# Mutations in a nanobody modelled against SecB

An isoleucine near the C-terminus of the target, the protein-export chaperone SecB from Staphylococcaceae, lay where the CDR1 and CDR3 loops of a 116-residue nanobody converged. Nothing was measured in the laboratory: structures and outcomes alike were computed.

Target sequence: MSGELKFLNYEIEELYYRNDVNQNLKNNKMTPSLECSILQNENDKLKFKIRLKIDLGDEEFKKYDFHAIACIIGDFEIREESEYNLIPNAIAMLFPYIRSLISDLTSKGNKKPIILPPININELLRNAEIDKTEN

Starting nanobody: QVQLVESGGGLVRTGGSLRLSCAASGSSFDFLQFKWYRQAPGLQREWIATIIYSGRVKYASSVEGRFTGSRENEETVYLYLNNLEPEDTAVYYCEVTVLETLKDYWGQGTQVTVSS

In silico complex, binder last:
């Protein structure tokens, strides 16, 4: 990659955890809901943001006895316009942080932490949206 | 790199319909996001619709309910223009953004003319 991709920082937009202490459901194998969006800066083509959101569990506690959400926004910069794998590489750099947040969120009380499986980046990109900003 | 070809424009009476298509070729990348724009004479280019890789479509409020976007496959999208009005007269453009690189490519545009 001719341009150097820099991961500058990330911010936490949302951390949420709720547990139904009145239920003791066996949480069957879970498929997290993953969302990715990309915010491209129209005024600086060398900067972009990636928002990752993970939603686990069940808001109504019907199938799972908990609900967890983590949403983070990563800031990225490149030196020159890149020709390869810019967004997949940025997601790979950002994903470990949201994996860590989910593990921490779900390890409360007597609960076993949930460790996200390896992500299929191609599957995540299928629903990703690129938006452009004036800032 | 990526080449875009729009087609399907033409002359149509008020209340008529057209189908525009946009085909991308020459790309080695897997994930393309398409957008439709239009530009009437003397006006700024107006965003109309975004079609993401999975086929979900977002619309500008000015065309929602009348225009329908769809994705045929990884490289081809359509825009169905229904209930056309004279104010819909414009050159319609397709833009593709390659998700992997964030690079944009534009077509040459296709003319839509709606007569009274």

Numbering ran sequentially along each chain, without an antibody scheme. That isoleucine, target I130, formed a hydrophobic patch with I38, F48 and I87. Nearby, the target presented a helix bearing N122, L125, R126 and N127, and a strand bearing the charged E129 and K132. Each mutant was built on and compared with the working design, the best sequence up to that point.

## Y53N

For the Y53N mutant, predicted affinity fell relative to the starting design. The CDR2 tyrosine had rested against target R126. The mutant could not be placed reliably on SecB, so its contacts offered no explanation, and it was discarded.

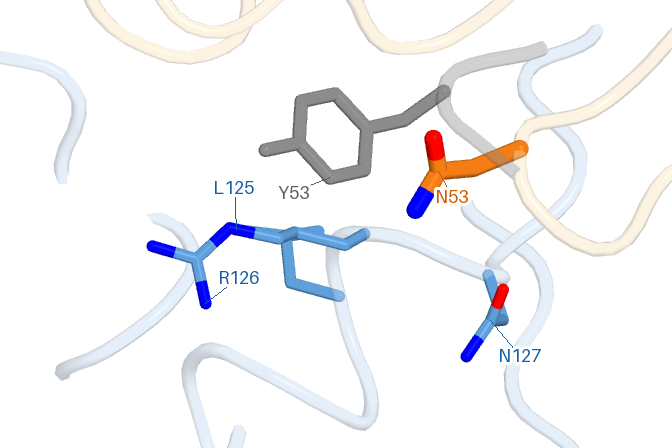
Y53N is shown near target L125, R126 and N127, with the old side chain gray, the new one orange and target residues blue. Only one of the repeated predictions is pictured each time, with dashes for its possible hydrogen bonds; only those that persist from model to model count as bonds in the text.

## Y53E, L102Y and D104W

Modelled binding after Y53E, L102Y and D104W was far weaker. Originally, binder Y53 met target R126, L102 lay in the hydrophobic patch, and D104 paired with target K132. No dependable complex emerged. Crowding of the patch by tyrosine was plausible but could not be separated from the other changes. The starting design stayed.

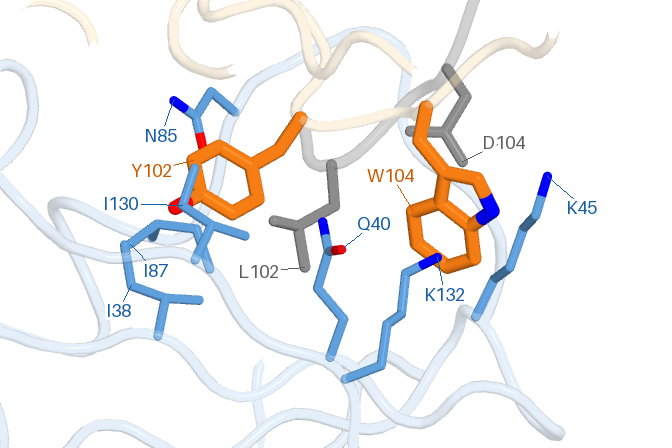
L102Y and D104W are shown with target I38, Q40, K45, I87, I130 and K132.

## L99I

L99I raised the computed affinity and gave the new working design. In CDR3, leucine had touched target I38, L125 and I130, whereas isoleucine retained only I130. The contacts did not explain the gain, although branching closer to the backbone may have favored a suitable loop shape.

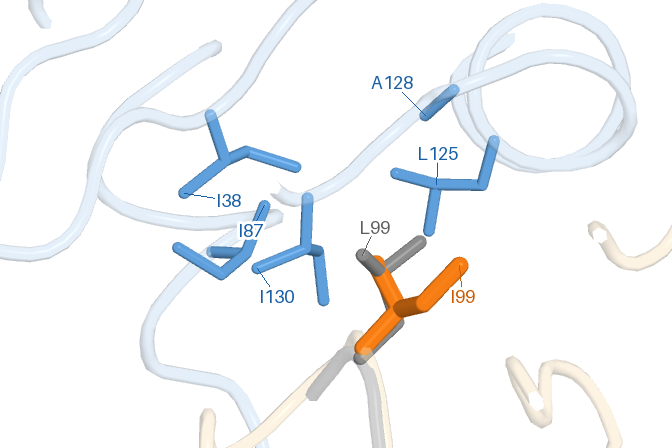
L99I is shown among target I38, I87, L125, A128 and I130.

## F31W

Relative to the working design, F31W was predicted to bind worse and was dropped. Both aromatic side chains lay against N122, L125 and R126 of the target helix. The larger indole found no new partner and may have fitted this CDR1 position less comfortably.

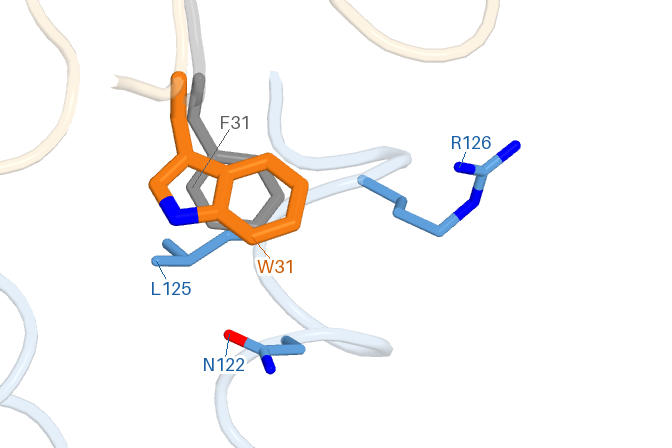
F31W is shown beside target N122, L125 and R126.

## F31L, K58N and D104E

Swapping in F31L, K58N and D104E left an about equally good predicted binder, and none was kept. Binder L31 held target L125 but lost N122 and R126, while binder I99 gained L125. In CDR2, N58 replaced a salt bridge to target E129 with a hydrogen bond. Binder E104 paired with target K132, whereas aspartate had also reached K45 in the working design.

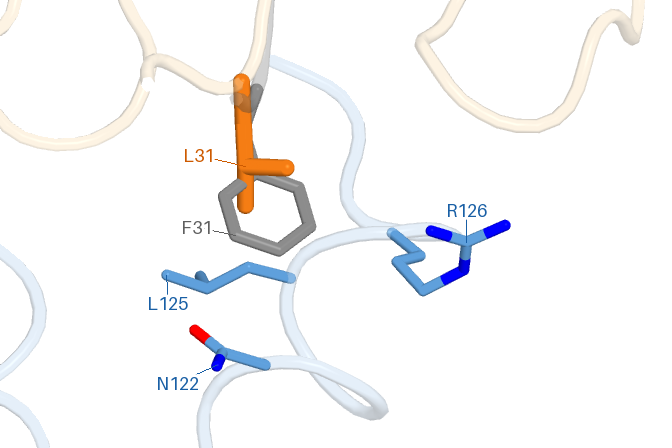
F31L is shown with target N122, L125 and R126.

## Y53N on the L99I background

For Y53N, now alongside L99I, expected affinity stayed about level, and the working design stood. Asparagine leaned on target R126 as tyrosine had. The same mutation had hurt the starting design, suggesting that its effect depended on the rest of the binder.

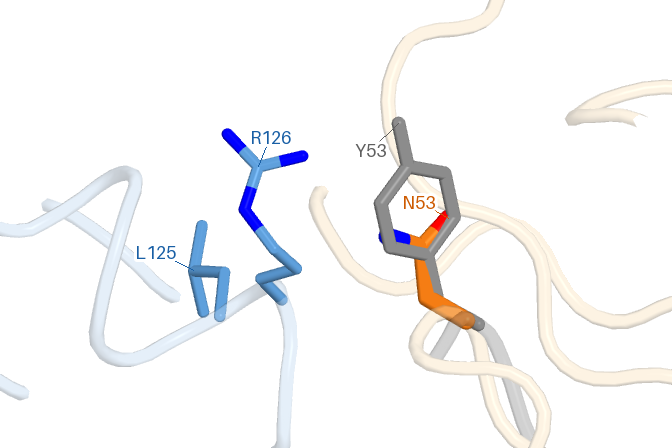
Y53N is shown next to target L125 and R126.

## S54Q, I99F and L102T

Predicted binding after S54Q, I99F and L102T was weaker, and the set was rejected. Binder Q54 lost serine's hydrogen bonds to target R126 and N127, F99 left target I130 for N122 and L125, and T102 only grazed the target. The nanobody shifted, its F31 leaving the helix as its D30 paired with target R126. Small, polar threonine may have anchored the patch poorly, though its effect was not isolated.

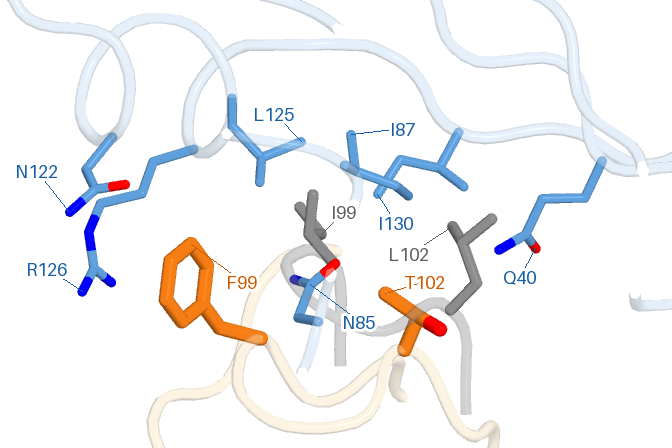
L102T and I99F are shown with target Q40, N85, I87, N122, L125 and I130.

## F31L

F31L alone neither clearly raised nor lowered the computed affinity and was not adopted. Leucine again kept target L125 while giving up N122 and R126, so an aromatic ring seemed unnecessary here.

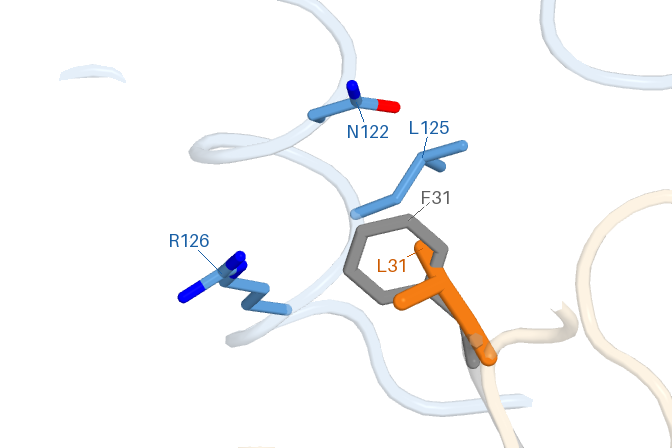
F31L is shown alongside target N122, L125 and R126.

## F29Y

Relative to the working design, F29Y was expected to bind about the same and was set aside. Neither side chain at this CDR1 position touched SecB consistently, so the added hydroxyl apparently had no partner there.

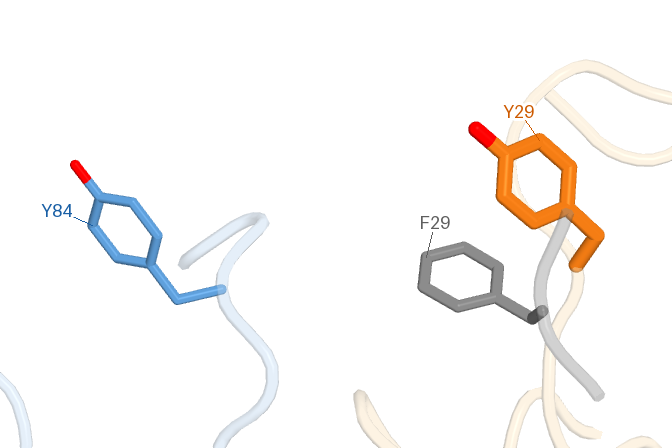
F29Y is shown with target Y84.

## F29S, I52T, Y53N and T97L

Introducing F29S, I52T, Y53N and T97L left a binder of similar predicted strength, and the set was not retained. Binder S29 made no lasting contact, T52 kept target E129 but lost N127, and N53 hydrogen-bonded to the backbone of target R126. Binder L97 met target I130 as threonine had. Elsewhere, binder D104 lost its salt bridge to target K132. Gains and losses may have cancelled.

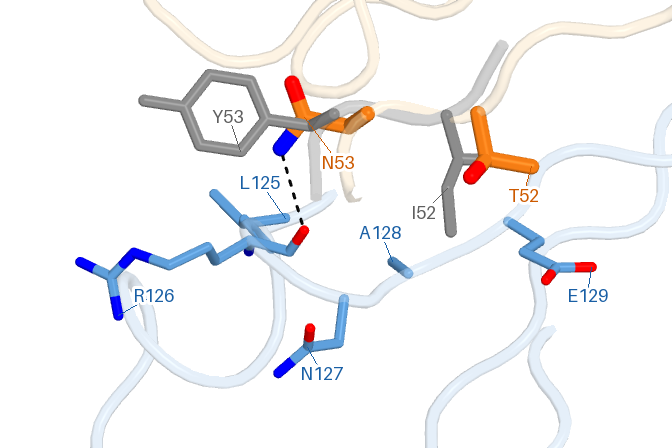
I52T and Y53N are shown along target residues L125 to E129.

## R56F

For the R56F mutant, modelled affinity stayed roughly level, and arginine was retained. This CDR2 arginine had only brushed target N127 and E129, and phenylalanine formed no persistent contact, so there was probably little to lose.

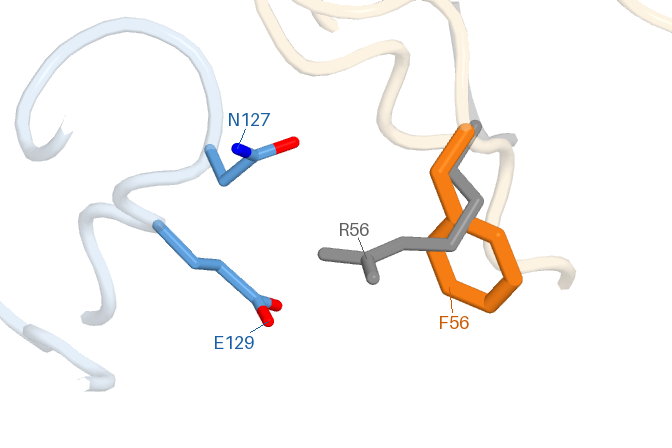
R56F is shown near target N127 and E129.

## F31Q, Y53N, T101M and D104T

Computed binding after F31Q, Y53N, T101M and D104T was stronger, and all four entered the working design. Binder Q31 kept target L125 and hydrogen-bonded to the N122 backbone, which a phenyl ring cannot do. Binder N53 stayed against target R126, M101 exchanged target E83 for Y84, and T104 gave up the salt bridges to target K45 and K132. The new hydrogen bond and methionine's contact with an aromatic residue were plausible contributors, but neither was tested alone.

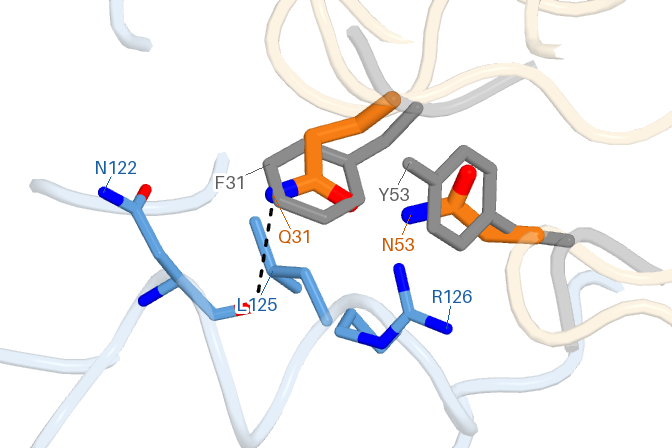
F31Q and Y53N are shown with target N122, L125 and R126.

## N53D, S54R and L102M

Together, N53D, S54R and L102M sharply lowered predicted affinity and were discarded. Binder D53 scarcely reached target R126. Binder R54 gained a salt bridge to target E123 but lost the hydrogen bonds to R126 and N127, and M102 stayed in the patch without reaching target I130. Binder Q31 also lost its hydrogen bond. The new charge pair apparently could not offset these losses.

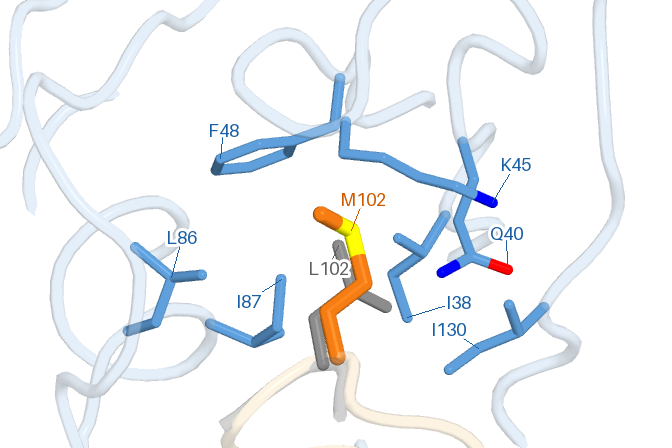
L102M is shown among target I38, Q40, F48, L86, I87 and I130.

## I52T

Relative to the working design, I52T was predicted to bind about equally well and was not taken up. Contact moved from target N127 to E129, apparently an even trade along this polar stretch.

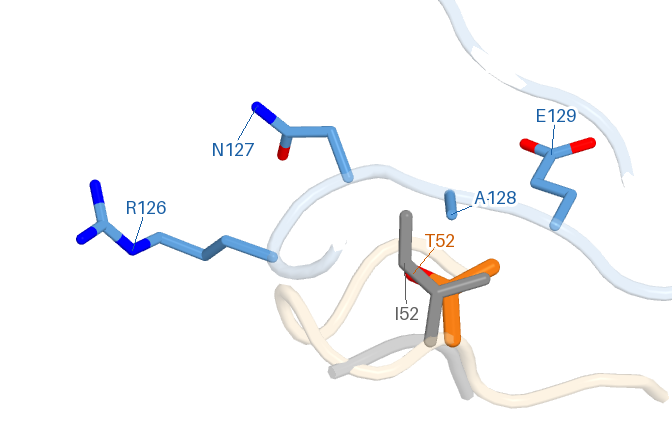
I52T is shown beside target R126, N127, A128 and E129.

## Q33Y, N53W, S54W and L102D

Swapping in Q33Y, N53W, S54W and L102D left a far weaker predicted binder, which was rejected. Binder Q33 and S54 had hydrogen-bonded to the target backbone at I130 and R126, respectively, and binder N53 had touched R126. The mutant's placement was too uncertain to assign contacts. Bulky rings at those positions, or a charge in the hydrophobic patch, could have been responsible.

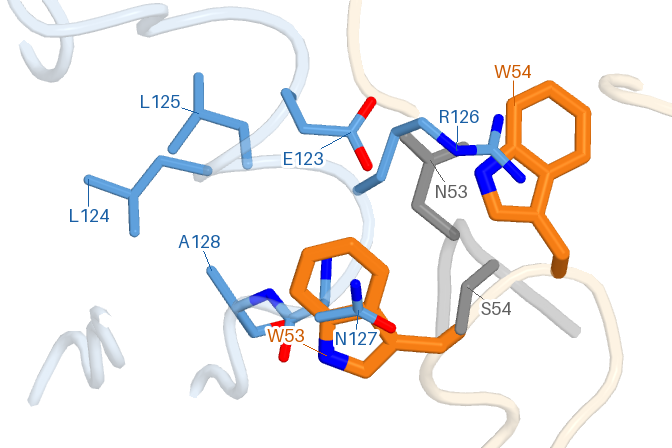
S54W and N53W are shown near target E123 to A128, with the mutant overlaid on the earlier design's pose.

## S28T, K35N and I52T

For the S28T, K35N and I52T mutant, expected affinity rose, and it became the working design. In CDR1, position 28 stayed out of steady contact, and N35 lost lysine's hydrogen bond to the backbone of target I130. Binder T52 again moved to target E129. Elsewhere, binder F29 gained target Y84 and N53 bonded to the backbone of target L125 and R126, while binder S54 lost its bond to N127. Since I52T alone had been neutral, the gain probably involved one or both CDR1 mutations, perhaps indirectly.

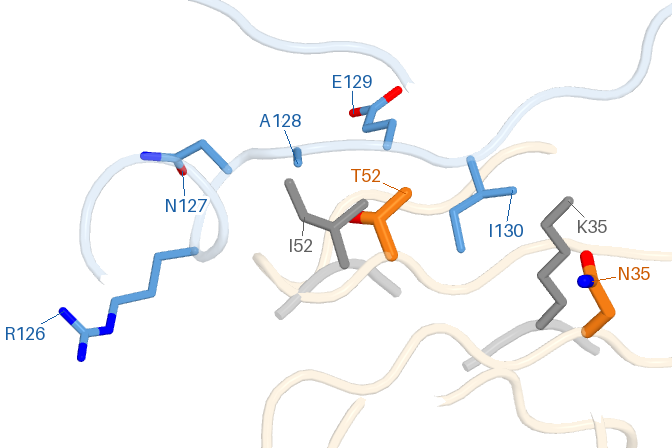
I52T and K35N are shown with target residues R126 to I130.

## L102P

Modelled binding after L102P was far weaker, so leucine was kept. Proline touched target Q40 and I87 and made a backbone hydrogen bond to Q40, but lost I38, F48 and I130. Its short ring probably could not span the patch and may also have constrained CDR3.

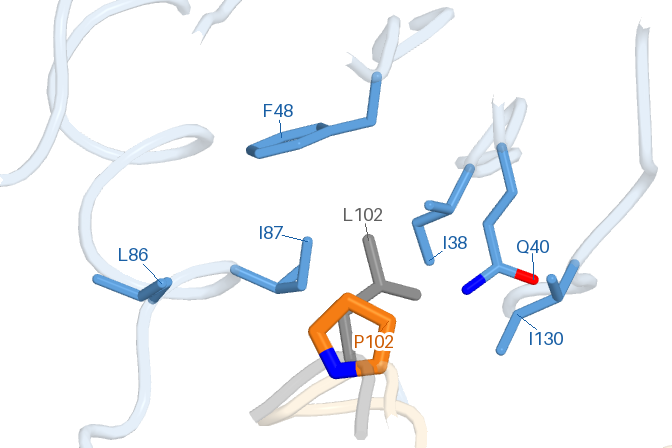
L102P is shown among target I38, Q40, F48, L86, I87 and I130.

## The resulting design and what the predictions favored

The best design carried S28T, F31Q, K35N, I52T, Y53N, L99I, T101M and D104T. It was predicted to bind far better than the start, with a confidently modelled interface.

Final nanobody: QVQLVESGGGLVRTGGSLRLSCAASGSTFDQLQFNWYRQAPGLQREWIATITNSGRVKYASSVEGRFTGSRENEETVYLYLNNLEPEDTAVYYCEVTVIEMLKTYWGQGTQVTVSS

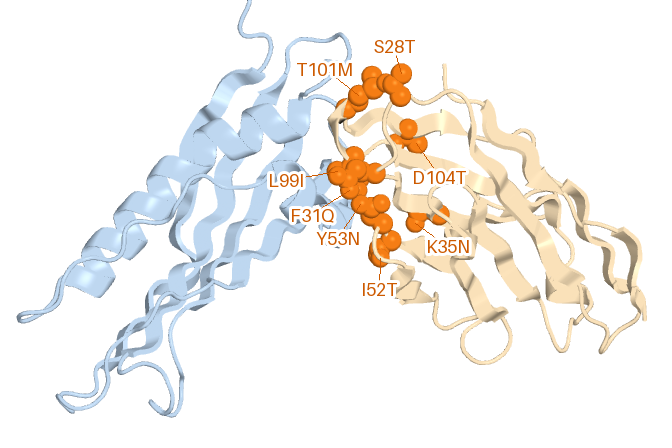
The whole final complex is shown with the target pale blue, the binder pale orange and side chains that differ from the start as orange spheres.

The predictions most clearly favored leucine at binder position 102, spanning target I38, F48, I87 and I130. Every mutant that replaced it fared worse, although only proline was tested alone. Nearby, isoleucine was preferred to leucine at 99, binder E100 paired its backbone with that of target L86 and I87, and binder F29 and M101 met target Y84.

Along the target's helix and following strand, the favored design used amide side chains to bond to the backbone: binder Q31 to target N122, N53 to target L125 and R126, and Q33 to target I130. Their individual benefits were not established. Binder R56 and K58 complemented acidic target E129, although mutants lacking either charge had held level earlier, and the salt bridges from binder position 104 appeared dispensable.

The predictions argued against tryptophan at binder position 31 and proline at 102. With less certainty, because these mutations came in groups, they also disfavored enlarging binder S54 or placing a polar, charged or aromatic side chain at 102.